# Minibinder design against ribonuclease VapC

Target sequence: MTLVVDASVACKWFIAEANTADAEALLVGGSLLLAPDLIVPEVCNVACLKLRRGEIASDQAAAMVDGLPDLFDELVPSVQLAGRAFAIASTLAHPAYDCFYLALAELRGMRLVTADRRLLGRLARTPWARLLVDLGNGAIGTS

Starting binder sequence: MTRKEKFEVLEERLEILKEYGEESRVELVERVLKGGRISRRYARHAKWYVWRDRIERRRRRRR

The two are predicted to dock like this:
Amino acid sequence: MTLVVDASVACKWFIAEANTADAEALLVGGSLLLAPDLIVPEVCNVACLKLRRGEIASDQAAAMVDGLPDLFDELVPSVQLAGRAFAIASTLAHPAYDCFYLALAELRGMRLVTADRRLLGRLARTPWARLLVDLGNGAIGTS
Amino acid sequence: MTRKEKFEVLEERLEILKEYGEESRVELVERVLKGGRISRRYARHAKWYVWRDRIERRRRRRR
């Protein structure tokens, strides 16, 4: 199985939060893990914010940034996704960054695993709902 | 990483997780070790975790 992973899930690989074990299980399984390359600056921003607020140490923040790419089988250049991501964002009236993940999932025939409750709720009654997997509902990446 | 290295780093991580009481992660790592196959990706994550713990312990000793 091949999955697109967003920042809400990927950050849990480095920071103890709700559903951390579920996110970690994705690393264990034989699934291929993909993301738009935009995930890198997105996670960098999360690390920066948490470091400023004293929620993580400086070496933990550095490890998030440096270690993240090694956990993916492919980081897809966002330039390849931009046209479709913009079309989805325009249709949904939704921030474009999330729509790059949807565009990747759609173009590659994959599902997007997310822990972002805002995104899950926003898309629940749209055609894109079938592409989403809620990390908190378990079973993703099982052997 | 060799198969031996993957097991060693996971076992070291397991001991650290036990020290911190991380029960759900302990269960996951124990299952992986019992299964006998460790993905390269999961072993790399474990290596990062062990490395971070070593750095954190050194900082606490130098305070």

All structures here are predicted, and every binding outcome is computed from them rather than measured.

## The binder's loop at E22 and the start of helix 3

Round 1 makes the change E22R in a binder loop, where the glutamate has no lasting contact with the target. Note on E22R: predicted binding goes down sharply. The variant cannot be placed reliably on the target, and the contacts do not explain why. The starting binder remains the parent sequence, the best design so far.

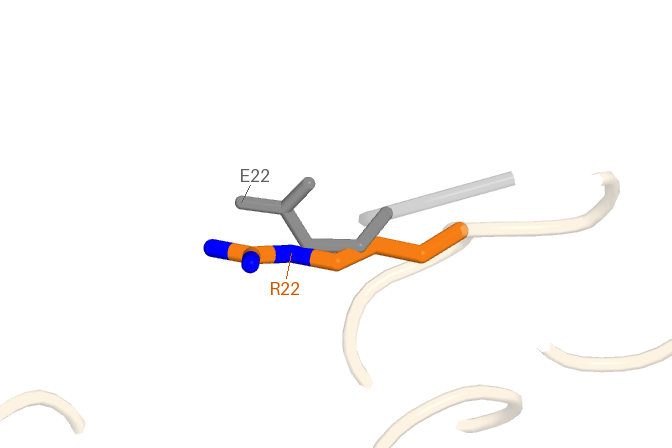
Close-up of E22R with the old side chain gray and the new one orange; target residues, blue in close-ups, are too distant to be drawn here. The close-ups each come from a single predicted structure, whose polar contacts are dashed; the text goes by what most predictions agree on, which may be fewer bonds.

Round 2 combines Y42L and R44K in binder helix 3. Y42 rests against target E24, L27 and V28, while R44 only grazes target D70. When this pair is applied, contact with the target should weaken. No dependable binding position emerges, and both changes are dropped. Leucine may cover the target helix less well than the aromatic ring, though R44K could also contribute.

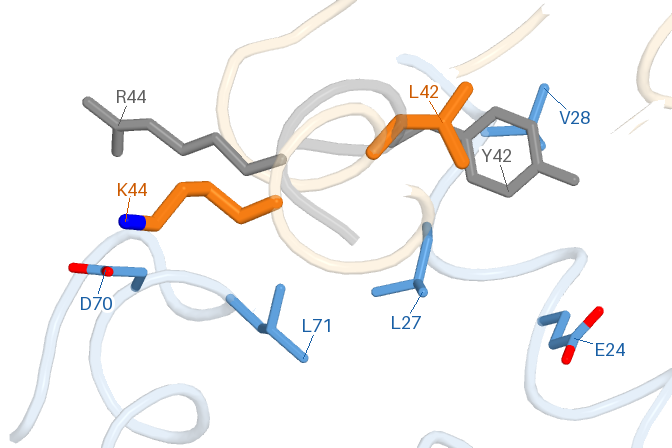
Y42L and R44K with target E24, L27, V28, D70 and L71.

Round 3 pairs R25L in helix 2 with R41A in helix 3. Binder R25 touches target T20. Binder R41 hydrogen-bonds to the target backbone at L26, L27, G29 and S31, lies against L27, L33 and L71, and forms a salt bridge with D73. For this variant, the predicted affinity declines. Its placement is uncertain, and the parent sequence stays. Alanine cannot replace arginine's polar network, a plausible cause, but R25L may share the blame.

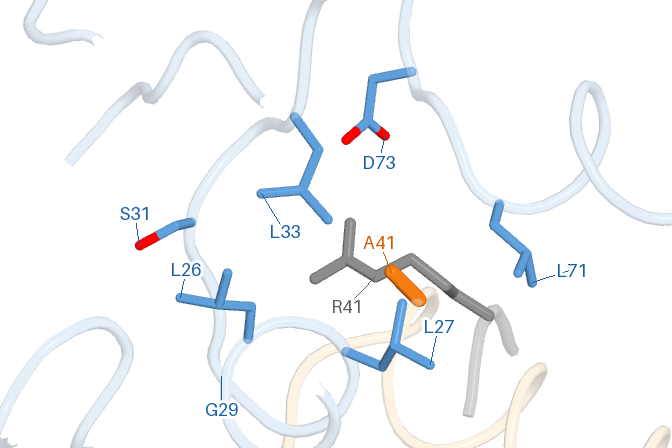
R41A, overlaid on the parent's pose, with target L26, L27, G29, S31, L33, L71 and D73.

Round 4 tries R41K at that same network, together with R13Q in helix 1, where the arginine forms a salt bridge with target E24. As for this pair, the binder is predicted to end up binding better. K41 keeps the nonpolar contacts and the bridge to target D73, but bonds to the backbone only at S31. Q13 has no stable contact, while binder R25 and L28 gain contacts with target A21 and A25, respectively. Helix 2 may settle closer once R13 lets go, although neither change is tested alone. Both enter the parent sequence.

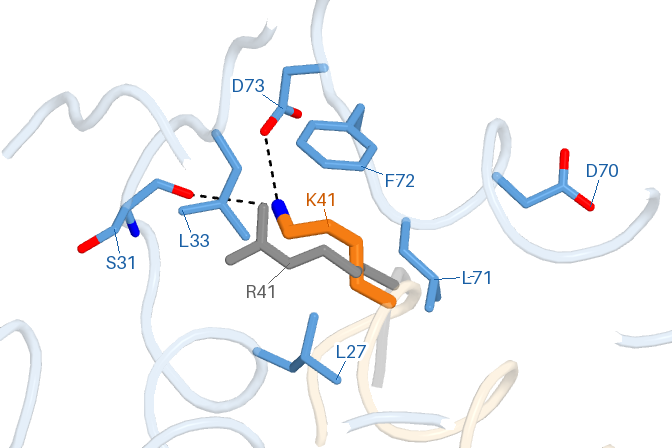
R41K with target L27, S31, L33, L71 and D73.

## Binder helix 2 and the target around A21

Round 5 brings together S24G and R25L. Binder S24 just brushes target A21, and binder R25 now lies against target T20 and A21 and pairs with E24. Note on S24G with R25L: modelled binding goes down steeply. The variant has no reliable docked position and is discarded. Leucine cannot form the salt bridge and glycine tends to loosen helices, so either could be responsible.

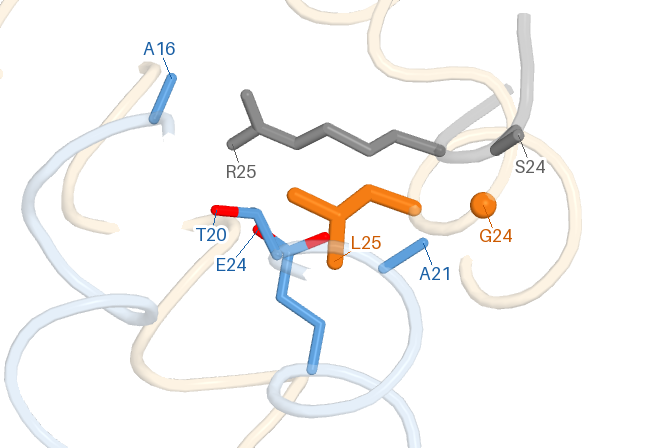
R25L and S24G, overlaid on the parent's pose, with target A16, T20, A21 and E24.

Round 6 makes S24D alone, replacing the serine that brushes target A21. When S24D is applied, contact with the target should strengthen. The aspartate still only skims A21, while binder I55, far off in helix 3, gains a contact with target D59. Local contacts do not explain the gain, but aspartate often stabilizes the start of a helix and may do so here. S24D is carried forward.

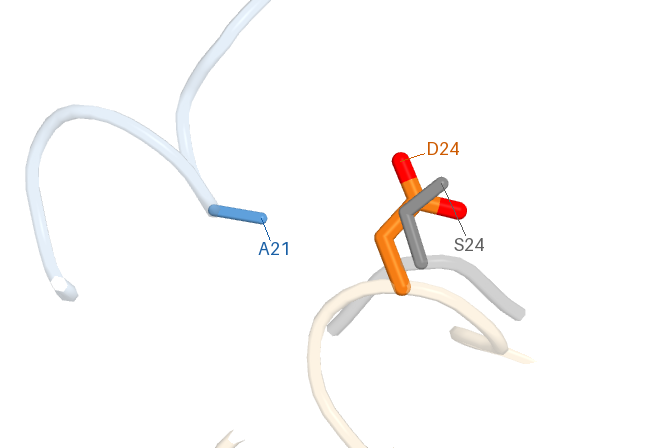
S24D beside target A21.

## The central patch and its flanks

Round 7 tests H45L in helix 3. The histidine hydrogen-bonds to the backbone of target W13 and sits against W13, E24, L27 and L71. For the H45L variant, the computed affinity declines. Leucine touches target W13, F14 and L27 but makes no hydrogen bond, and binder I55 loses target D59. The site seems to want a polar group within its mostly nonpolar surroundings. H45 stays.

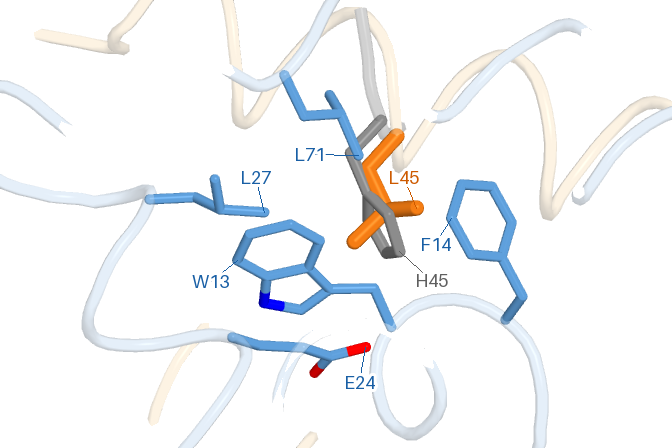
H45L with target W13, F14, E24, L27 and L71.

Round 8 combines S39L and W51Y. Binder S39, in the loop before helix 3, hydrogen-bonds to the backbone of target L27 and V28, and binder W51 leans on target A63. As for these changes, the binder is expected to bind far worse. The prediction settles on no clear arrangement, and neither is kept. Losing the small serine and its hydroxyl is a likely cause, though the effect of W51Y cannot be separated.

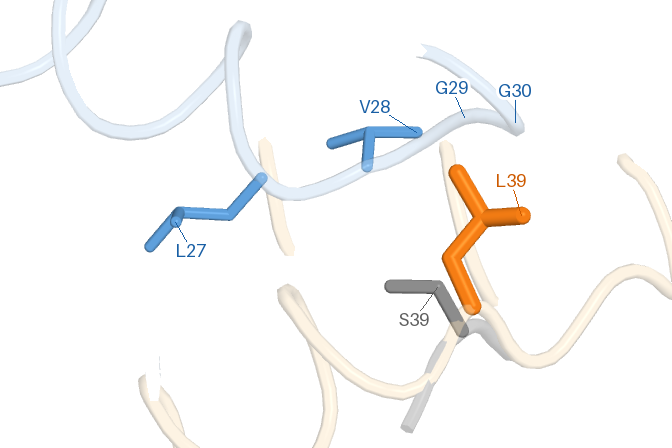
S39L, overlaid on the parent's pose, with target L27, V28, G29 and G30.

Round 9 introduces L28V and W48P. Binder L28 nestles against target E24, A25 and V28, and binder W48 against target F14 and A63. Note on L28V with W48P: predicted binding drops a long way. With no trustworthy placement, the new contacts are unknown. Proline probably disrupts helix 3, and the shorter valine may also fit poorly. The parent sequence stands.

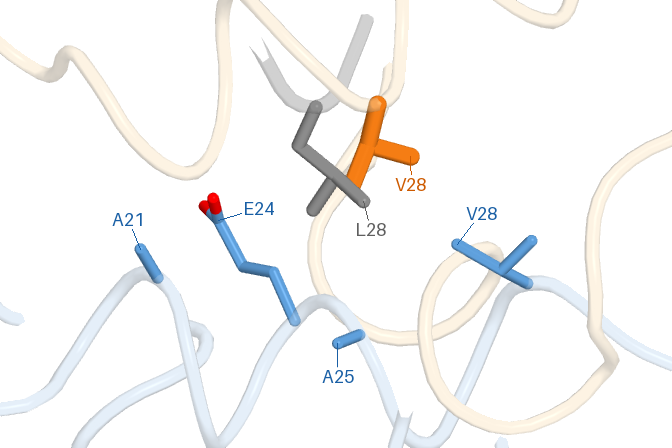
L28V, overlaid on the parent's pose, with target A21, E24, A25 and V28.

Round 10 makes only R25S, replacing the arginine that touches target T20 and A21 and bridges to E24. When R25S is applied, contact with the target should weaken greatly. The binder no longer docks convincingly, so R25 is retained. Both earlier variants containing R25L also lost ground, which suggests that this position needs positive charge as well as reach.

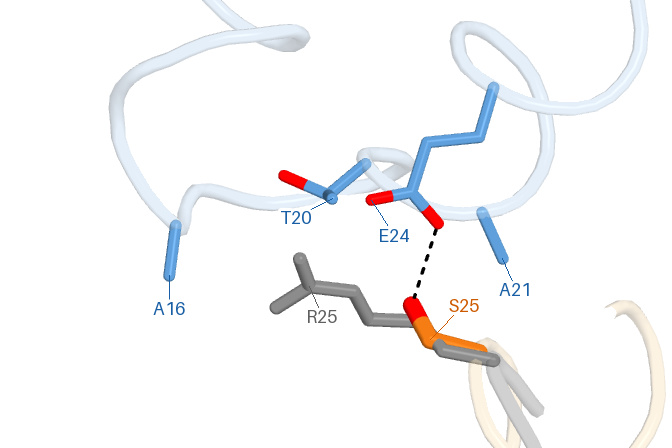
R25S with target A16, T20, A21 and E24.

Round 11 pairs W48F with I55Y. Binder W48 meets target F14 and A63, and binder I55 meets target D59. For this variant, the predicted affinity declines severely. Its position on the target is unresolved, and it is set aside. A bulky tyrosine may crowd D59, or phenylalanine may sit badly at position 48; this round cannot distinguish the two.

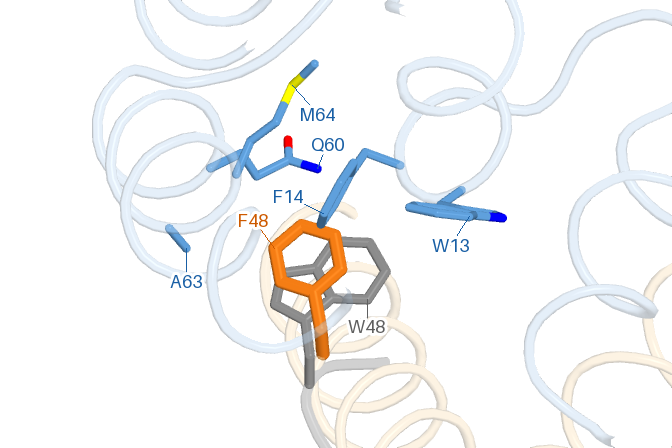
W48F with target W13, F14, Q60, A63 and M64.

Round 12 combines L28Q and R44L. Binder L28 contacts target E24, A25 and V28, while binder R44 hardly reaches target D70 and L71. As for this pair, the binder ends up with weaker predicted binding. Q28 keeps target A25 and V28 but loses E24, L44 rests on target D70, and binder W51 picks up target D59. Polar glutamine may suit the nonpolar patch poorly, and leucine offers no charge to complement D70. Neither change is kept.

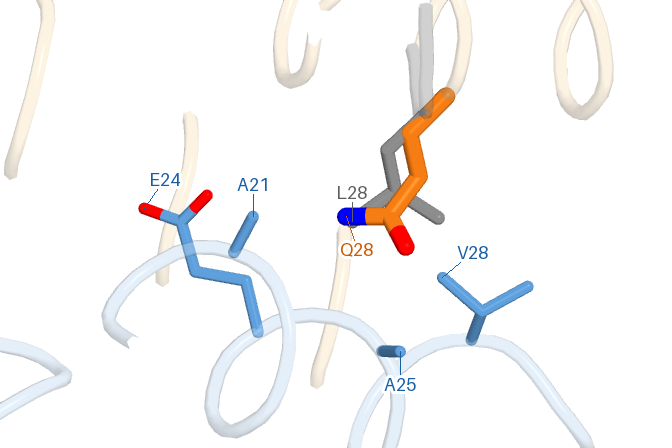
L28Q with target A21, E24, A25 and V28.

Round 13 tries L28N at the same patch, with I55K at the residue touching target D59. Note on L28N with I55K: computed binding goes down. N28 trades leucine's packing for a hydrogen bond to the backbone of target A21, and K55 forms a salt bridge with D59. Binder R44 and W51 gain contacts with target D70 and D59, respectively. The new polar bonds apparently do not repay the lost nonpolar packing, though either change could be at fault. The parent sequence is unchanged.

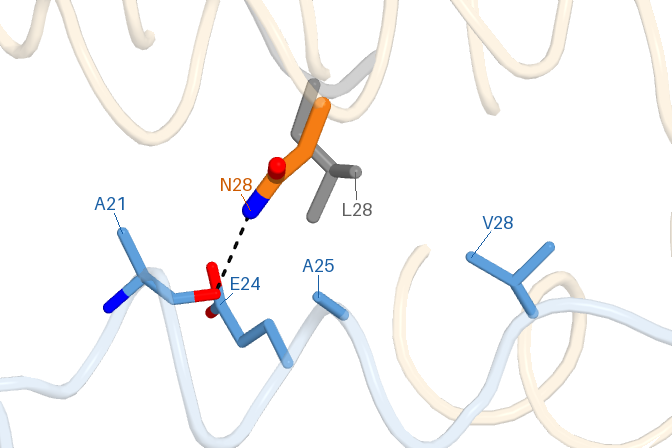
L28N with target A21, E24, A25 and V28.

## Along helix 3, between target D73 and D59

Round 14 makes Q13Y and K41R. Binder Q13 has no persistent contact, while K41 lies on target L27, L33 and L71, bonds to the S31 backbone and pairs with D73. When these changes are applied, contact with the target should weaken greatly. R41 recovers its original backbone bonds, and binder Y13 and Y42 both touch and hydrogen-bond to target E24. However, binder S39 and Y42 lose their hold on target L27, and H45 loses target L71. The tyrosines may draw the binder toward E24 at the expense of the central patch. The pair is dropped.

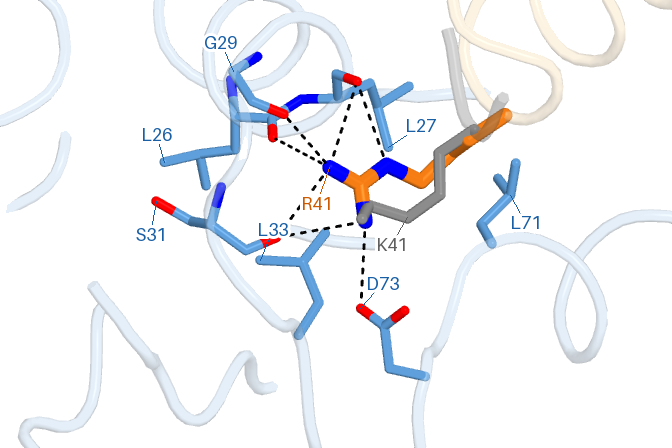
K41R with target L26, L27, G29, S31, L33, L71 and D73.

Round 15 combines W48I and R52L. Binder W48 sits on target F14 and A63, and binder R52 on target Q60. For this variant, the predicted affinity improves. I48 keeps only F14, while L52 spreads across target D59, Q60 and A63, and binder R44 gains a contact with target D70. The two aliphatic side chains may let helix 3 lie more snugly, though neither can be credited alone. Both join the parent sequence.

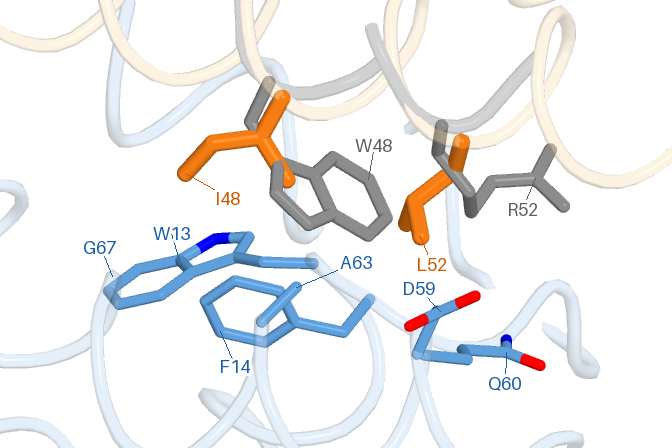
W48I and R52L with target W13, F14, D59, Q60, A63 and G67.

Round 16 makes K41R by itself. Binder K41 now touches target L27, L33, L71, F72 and D73, with its S31 backbone bond and D73 salt bridge intact. As for K41R, the binder is predicted to end up binding better. Arginine keeps the bridge and the packing on target L27, L33 and L71, and bonds to the backbone at L26, L27 and S31. Its guanidinium group probably serves these carbonyls better than lysine's amine, and the change is kept. This points to Q13Y as the liability in round 14 and R13Q as the benefit in round 4, although the parent sequences differ.

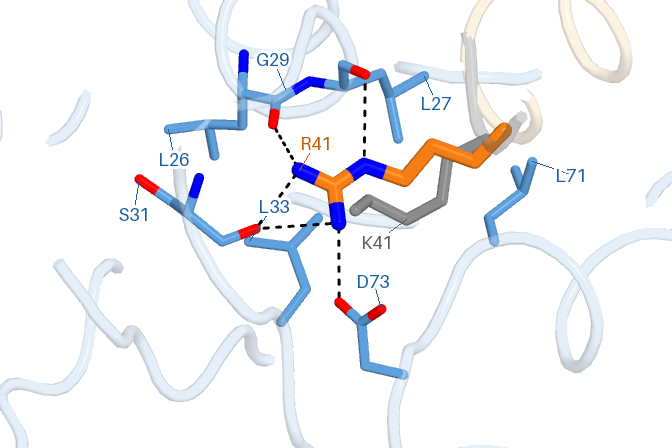
K41R among target L26, L27, G29, S31, L33, L71 and D73.

## The whole interface

The best design overall comes from round 16 and is predicted to bind far better than the start, with a confidently modelled interface. It carries R13Q, S24D, W48I and R52L, with position 41 back to arginine.

Final binder sequence: MTRKEKFEVLEEQLEILKEYGEEDRVELVERVLKGGRISRRYARHAKIYVWLDRIERRRRRRR

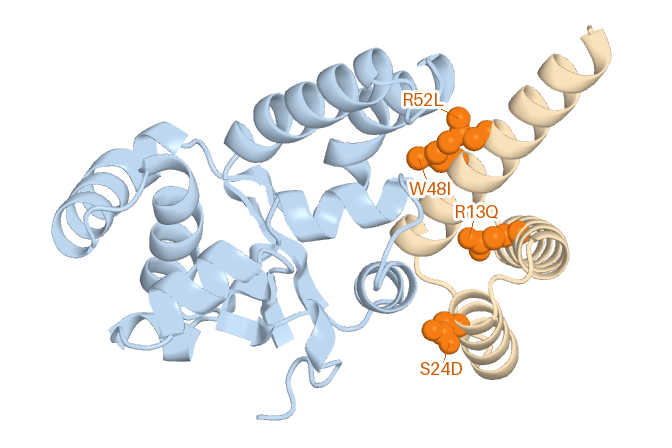
The final complex, with the target pale blue, the binder pale orange and side chains that differ from the start as orange spheres.

The predictions favor a binder that covers target L27, V28 and L71 while hydrogen-bonding to the nearby backbone. On the binder, this means arginine at 41, which also pairs with target D73, and histidine at 45, reaching the backbone of target W13. Arginine at 25 complements target E24, and aspartate is preferred to serine at 24. Evidence from paired changes also supports leucine at 28, serine at 39, tyrosine at 42, glutamine at 13, and aliphatic side chains at 48, 52 and 55. Of those three, L52 and I55 hold the target helix around D59, while I48 has no steady contact in the final model.

The predictions disfavor arginine at binder position 22, removing the charge at 25, and leucine at 45. With less certainty, they also argue against alanine at 41, shorter or polar residues at 28, tyrosine at 13 or 55, and glycine or proline in the contacting helices. An added hydrogen bond or salt bridge is not favored in these models when the variant gives up packing around target L27 and V28.